Substitutions in a nanobody against a Bacillota phage head closure protein

The surface this nanobody covers on the phage head closure protein from Bacillota is a patch of beta strands bordered by loops and a few helical residues. It offers exposed backbone for hydrogen bonding, some hydrophobic side chains, and a mix of acidic and basic groups.

Target sequence: MTTSLDDVIKLLKLQKSKNEIGDTVEIPIPREVFAKKKSIRQSEFYQSQSSGLKPEIAFDIWEMDYENETQLEYENKTFKIIRTYSRNDEMLELICEGMSVNG

Starting nanobody (VHH): QVQLVESGGGLVQAGDSLTLSCAASGRTRIVLIFGWFRQHPGKEREFVASIIWSDGDTYYADSVKGRFTISRDDVKNMVYLQMNSLKPEDTAVYYCAANRSLFGGDSDSEYDYWGQGTQVTVSS

Every structure and binding outcome here comes from computation rather than experiment. Numbering runs sequentially along each chain and follows no antibody scheme. Each variant is built on the working design, meaning the best one so far, and is compared with it.

1. S54→L changes a serine in the binder's CDR2 that only grazes target N68 and T70. The S54→L form of the binder is predicted to grip the target less tightly, and serine stays. No reliable bound structure emerges, so it is only an inference that leucine is too bulky beside this polar target loop.

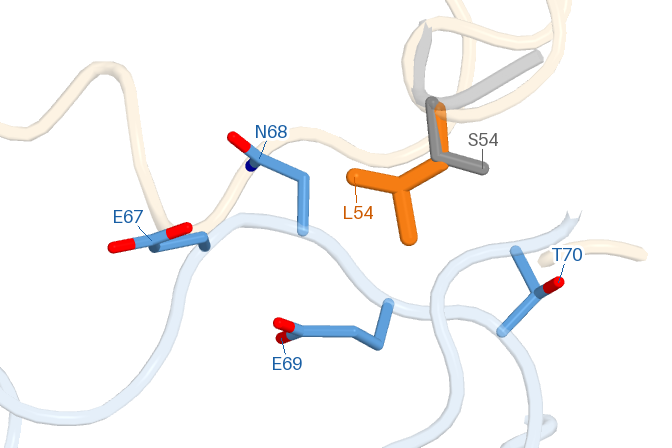
S54→L laid onto the earlier design's pose, with the old side chain in gray, the new one in orange, and target E67, N68, E69 and T70 in blue. The close-ups each come from a single predicted structure, whose polar contacts are dashed; the text counts only contacts that most of the models share.

2. V31→T in CDR1 comes with D55→K in CDR2. The valine's backbone hydrogen-bonds to target N68, while the aspartate sits near the like charge of target E26. The predicted effect on binding is unfavorable, and neither substitution is kept. The binder cannot be placed with confidence. Reversing a repulsive charge looks attractive on paper, but either that change or the more polar residue at 31 could be responsible.

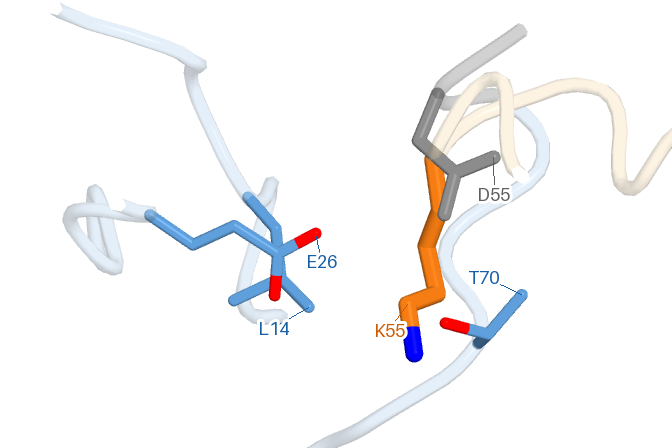
D55→K with target L14, E26 and T70.

3. R100→Q and F103→Y both fall in CDR3. The arginine hydrogen-bonds to the backbone of target T84, and the phenylalanine rests against target S51, L53 and R83. According to the structural model, the pair greatly increases binding, and this becomes the working design. Binder Q100 keeps the backbone bonds and adds a hydrogen bond to the T84 side chain. Binder Y103 lies against target L53 and I82, while binder S101 loses its hydrogen bond to target R83. Removing a positive charge near that arginine may also help, though the two substitutions cannot be credited separately.

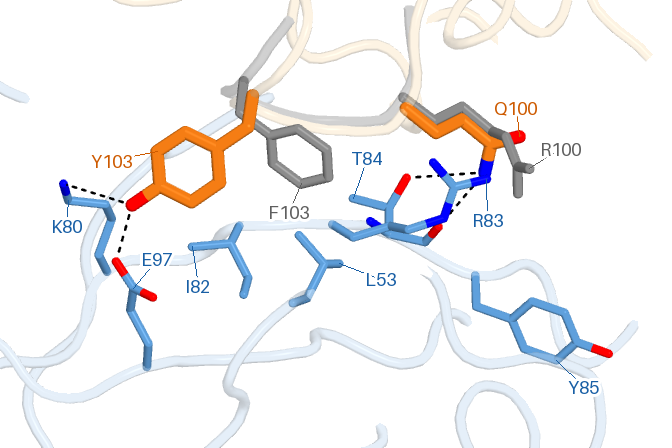
R100→Q and F103→Y with target L53, I82, R83 and T84.

4. L32→P alters a CDR1 leucine touching target I82, R83 and T84, and Q100→E alters the glutamine bonded to target T84. This form is expected to hold the target far less tightly and is dropped. There is no dependable complex to inspect. Proline may distort CDR1, and glutamate lacks the side-chain hydrogen bond donor that glutamine offers.

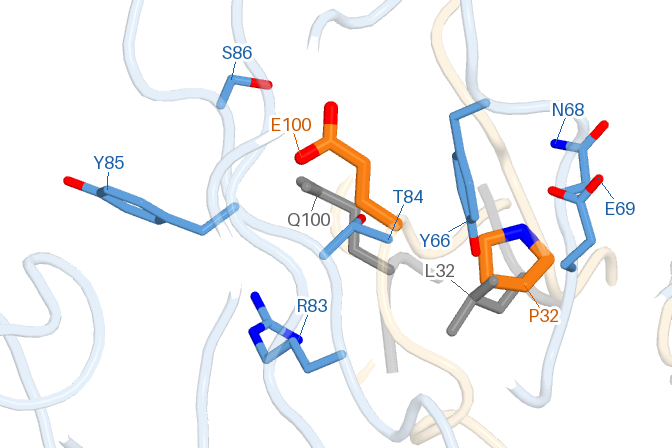
L32→P and Q100→E on the earlier design's pose, near target Y66, N68, R83 and T84.

5. Y103→L replaces the CDR3 ring that lies against target L53 and I82. The computed effect is unfavorable, so tyrosine remains. Leucine still meets target L53 but no longer reaches I82, which suggests that an aromatic ring is better at spanning these hydrophobic side chains.

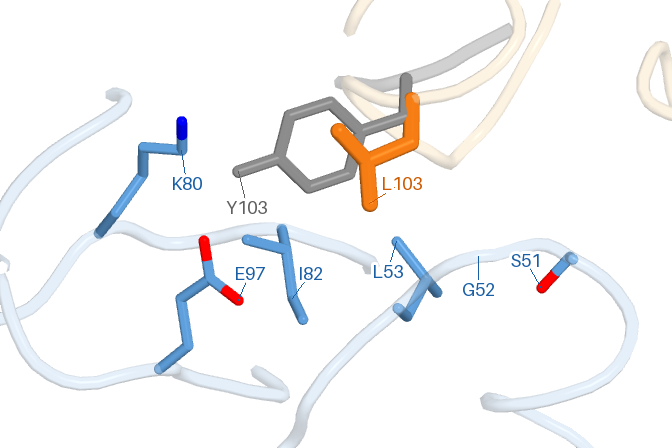
Y103→L with target S51, L53 and I82.

6. R29→Y changes a CDR1 arginine that lies along target E63 and M64, hydrogen-bonds to the backbone of M64 and Y66, and uses its own backbone to bond to target N68. In the model, the substitution sharply decreases binding and is not kept. No trustworthy arrangement of the two chains results. Tyrosine probably cannot mimic the way arginine donates hydrogen bonds to neighboring carbonyls.

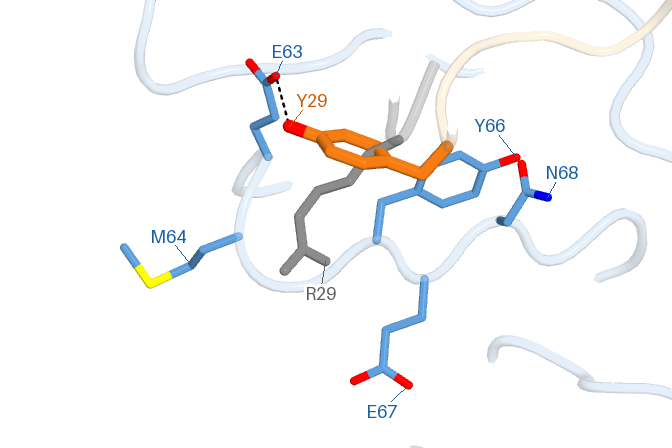
R29→Y with target E63, M64, Y66 and N68.

7. S101→T and Y103→P act on CDR3, where the serine touches target R83 and the tyrosine covers target L53 and I82. The predicted grip of this form is much weaker, and the working design stands. Its placement on the target is uncertain. Proline removes the aromatic ring and restricts the backbone, making it a plausible cause, but threonine's added branch could contribute.

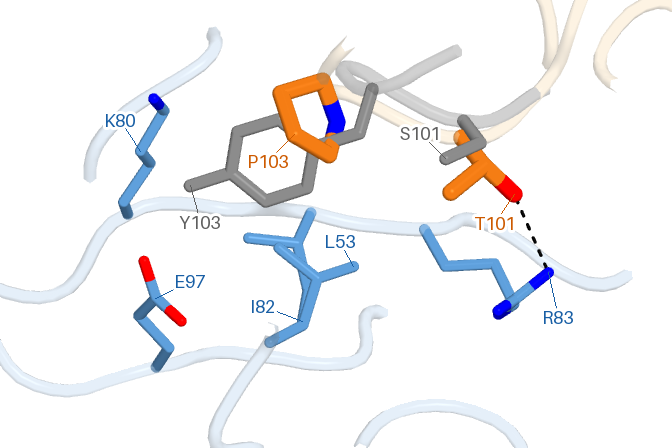
S101→T and Y103→P with target L53, I82 and R83.

8. D57→W changes a CDR2 residue with no stable target contact in the working design, and Q100→Y replaces the glutamine bonded to target T84. The prediction for the pair is unfavorable, and both are discarded. Binder Y100 leans on target R83 and T84 and keeps the backbone pairing, but glutamine's side-chain bonds are gone. Elsewhere, binder S54 meets target T70, binder D55 forms a salt bridge with target K80, and binder R27 loses its bond to the backbone of target N88. The new contacts apparently do not make up for the lost hydrogen bonds.

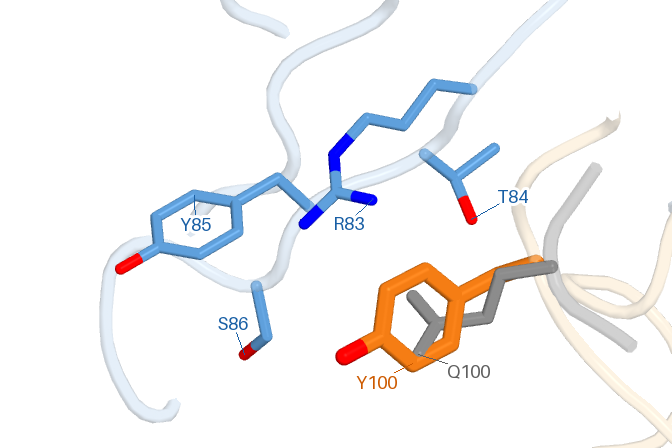
Q100→Y with target R83, T84, Y85 and S86.

9. R29→N and I30→N change neighbors in CDR1. The arginine contacts target E63, M64, Y66 and N68, while the isoleucine touches target L92 and bonds through its backbone to target T84. According to the model, the pair decreases binding, so it is not carried forward. Binder N29 bonds to the backbone of target E63, Y66 and N68 but loses M64. Binder N30 keeps the old contacts and adds target Y66 and a hydrogen bond to S86, with small rearrangements at binder L32 and Q100. Losing arginine's reach, or burying a polar amide against leucine, may cost more than the added bonds return.

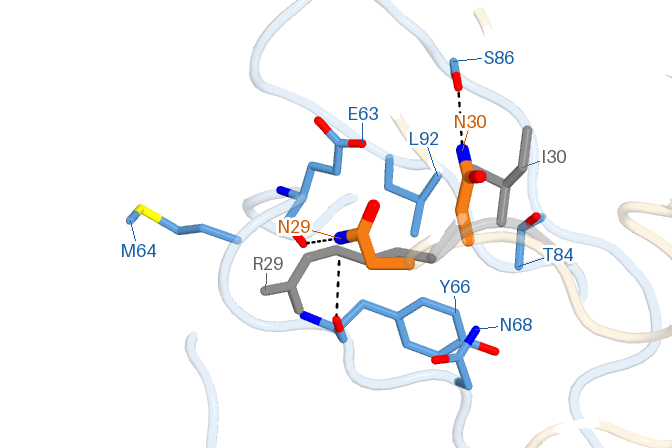
R29→N and I30→N with target E63, M64, Y66, S86 and L92.

10. D55→E lengthens a CDR2 aspartate that has no persistent target contact at this stage. The D55→E form is predicted to grip the target more tightly and becomes the working design. Glutamate settles against target L14 and T70 and hydrogen-bonds to T70, although binder S101 loses its packing against target R83. With the charge unchanged, the extra methylene probably helps by letting the side chain reach the surface.

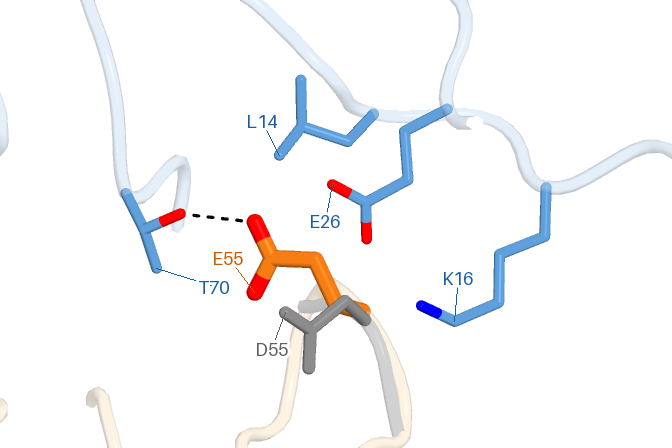
D55→E with target L14, K16, E26 and T70.

11. I33→T in CDR1 and G105→A in CDR3 change residues that make no consistent contact with the target. The modelled effect on binding is unfavorable, and both are dropped. Neither new residue engages the target, and binder Y103 loses a contact it had acquired with target E97. The contacts explain little here, though a change in loop shape is possible.

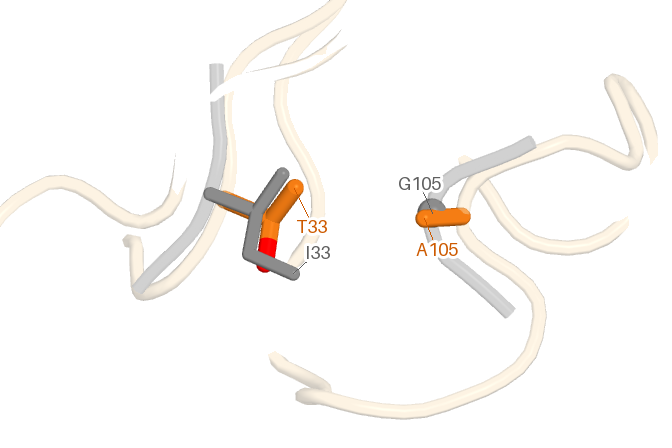
I33→T and G105→A, with no target residue close enough to draw.

12. R29→V removes the arginine bonded to the backbone of target M64 and Y66. Alongside it, L102→S replaces a CDR3 leucine that nestles among target T70, K80 and I82 and pairs with the backbone of I82. The model indicates a large decrease in binding, and neither is adopted. It gives no convincing complex. Both side chains become much shorter, so CDR1 hydrogen bonding and CDR3 packing may suffer together.

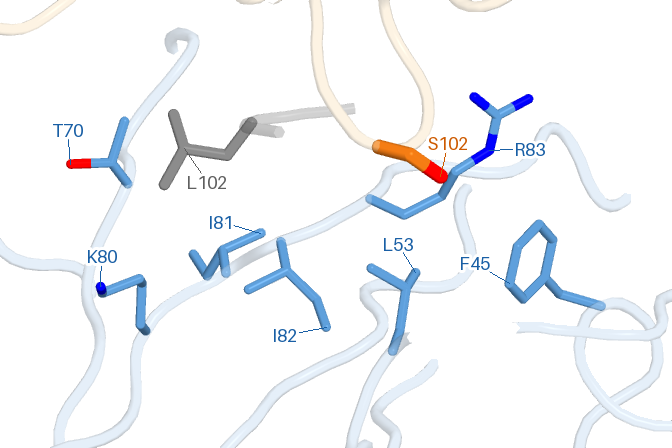
L102→S on the earlier design's pose, near target T70, K80 and I82.

13. R29→Y appears again, now with binder E55 present and the arginine still contacting target E63, M64, Y66 and N68. This form has a far weaker predicted grip, so arginine stays. Tyrosine touches and hydrogen-bonds to target E63 and keeps the bond to N68, but those to the M64 and Y66 backbone disappear. Among other shifts, binder Y103 gains a bond to target E44, binder E55 leaves target L14, and binder D57 loses its salt bridge with target K16. This supports the idea that arginine's bonds to the target backbone help position the whole binder.

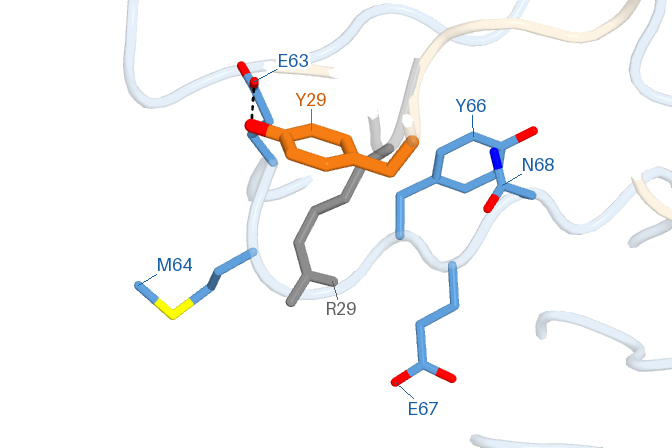
R29→Y beside target E63, M64, Y66, E67 and N68.

14. Q100→N shortens the amide bonded to target T84, and S101→W enlarges a serine that now bonds to the backbone of target I82. The computed effect is strongly unfavorable, and the pair is set aside. Binder N100 keeps the bonds to the T84 backbone but misses its side chain, while W101 spreads over target S51, L53 and R83. Binder R29 loses its bond to target M64, and binder Y103 leaves target E97. Asparagine may be too short, or tryptophan may push the binder out of position.

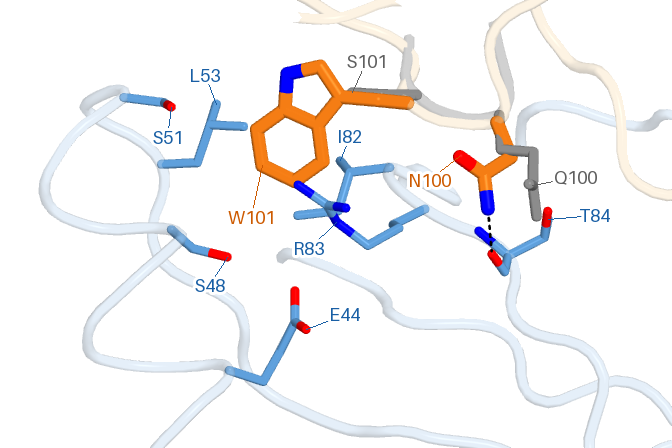
Q100→N and S101→W with target S51, L53, R83 and T84.

15. D108→P changes a residue farther along CDR3 that has no lasting contact with the target. According to the structural model, it leaves binding essentially unaffected, and the working design keeps aspartate. Proline does not engage the target either, which probably explains why it is tolerated.

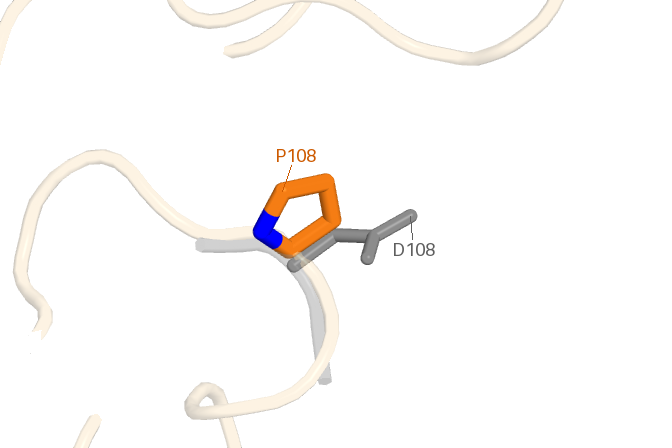
D108→P, with no target residue near enough to show.

16. L32→T replaces the CDR1 leucine that now rests against target T84. The L32→T form is predicted to grip the target much less tightly, and leucine is retained. No reliable binding geometry comes out, but this single substitution shows how sensitive the position is. Threonine is shorter, polar and branched near the backbone, so it may fail to fill leucine's space or support the loop.

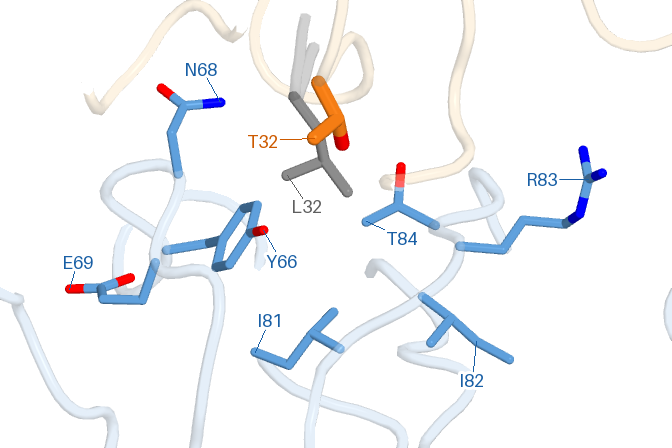
L32→T with target Y66, N68, I82 and T84.

17. I30→V trims the isoleucine touching target L92 and bonded to T84, while S101→A removes the hydroxyl bonded to the backbone of target I82. The predicted effect is favorable, and both enter the working design. Binder V30 keeps the same contacts, A101 sits against target R83, and Y103 gives up its hydrogen bond and packing with target E97. Compact nonpolar side chains may fit more comfortably here, but the contacts do not clearly explain the gain or say which substitution supplies it.

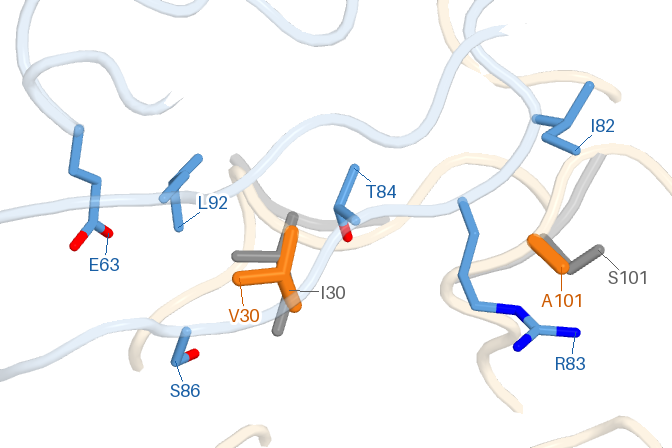
I30→V and S101→A with target I82, R83, T84 and L92.

18. R29→E reverses the charge of the arginine lying along target E63 and M64, and Y103→I replaces the ring covering target S51, L53 and I82. In the model, the pair greatly decreases binding and is rejected. The bound arrangement is unresolved. Glutamate cannot donate arginine's hydrogen bonds and may be repelled by target E63, while isoleucine may cover too little surface, as leucine seems to at 103.

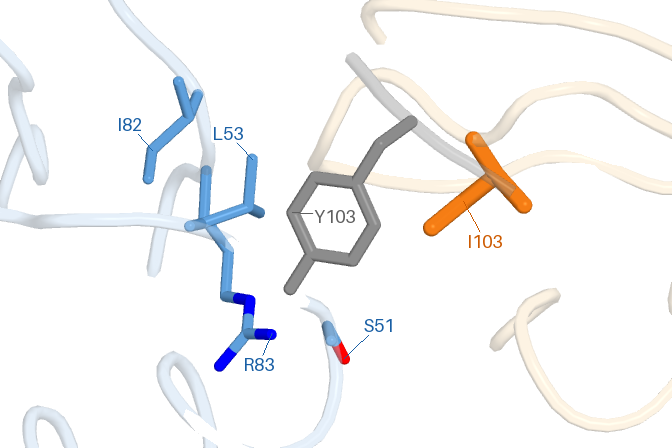
Y103→I on the earlier design's pose, near target S51, L53, I82 and R83.

19. R27→H changes a CDR1 arginine that forms a salt bridge with target E63, bonds to the backbone of N88 and touches D89. It comes with S54→F, where serine skims target K13, N68, E69 and T70. This form is expected to grip far less tightly, and neither change is kept. With no credible complex to examine, loss of the salt bridge and crowding at 54 are both reasonable guesses.

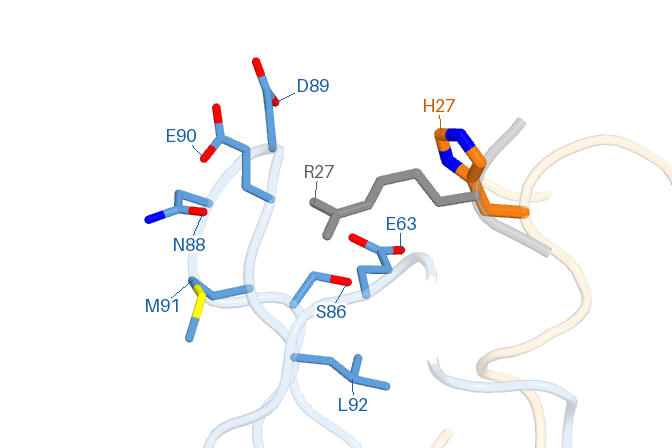
R27→H with target E63, S86, N88 and D89.

The best design overall is variant 17, which carries I30→V, D55→E, R100→Q, S101→A and F103→Y. Its interface is modelled with confidence, and its predicted binding is far better than that of the starting nanobody.

Final sequence: QVQLVESGGGLVQAGDSLTLSCAASGRTRVVLIFGWFRQHPGKEREFVASIIWSEGDTYYADSVKGRFTISRDDVKNMVYLQMNSLKPEDTAVYYCAANQALYGGDSDSEYDYWGQGTQVTVSS

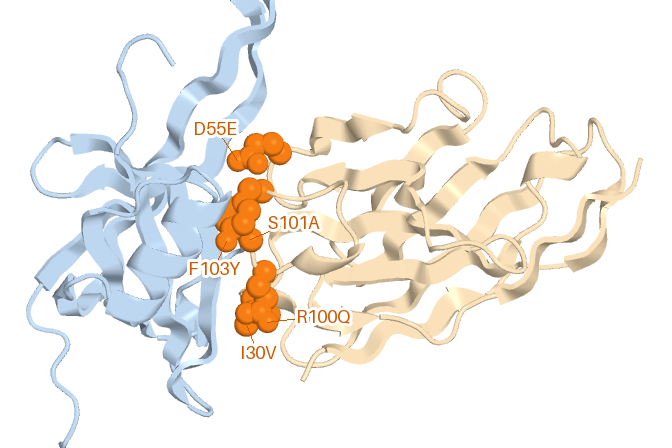
The whole final complex, with the target in pale blue, the binder in pale orange, and side chains that differ from the start as orange spheres.

For this target, the predictions favor a CDR1 with long hydrogen bond donors followed by hydrophobic side chains. Binder R27 pairs with target E63, and binder R29 reaches the backbone of target M64 and Y66, while the loop's own backbone bonds to target N68 and T84. Every variant that replaces R29 has weaker predicted binding. Valine at 30 suits target L92, and leucine at 32 is strongly preferred over threonine.

In CDR3, the backbone at binder positions 100 and 102 pairs with target T84 and I82. The favored combination is glutamine at 100 to bond to T84, a small residue at 101 beside target R83, leucine at 102 against target T70, K80 and I82, and an aromatic ring at 103 spanning target L53 and I82. In CDR2, glutamate at 55 reaches target T70, while binder W53 rests on target N68 and binder D57 pairs with target K16.

The predictions argue against bulk at binder positions 54 and 101, short polar residues at 32 and 102, and proline at the contact positions 32 and 103. Several of these warnings rest on paired substitutions, so they are less certain than the single changes at 29, 32, 54, 55 and 103. Overall, the models favor preserving the hydrogen bonds to the target's exposed backbone and matching side-chain length to the surface around them.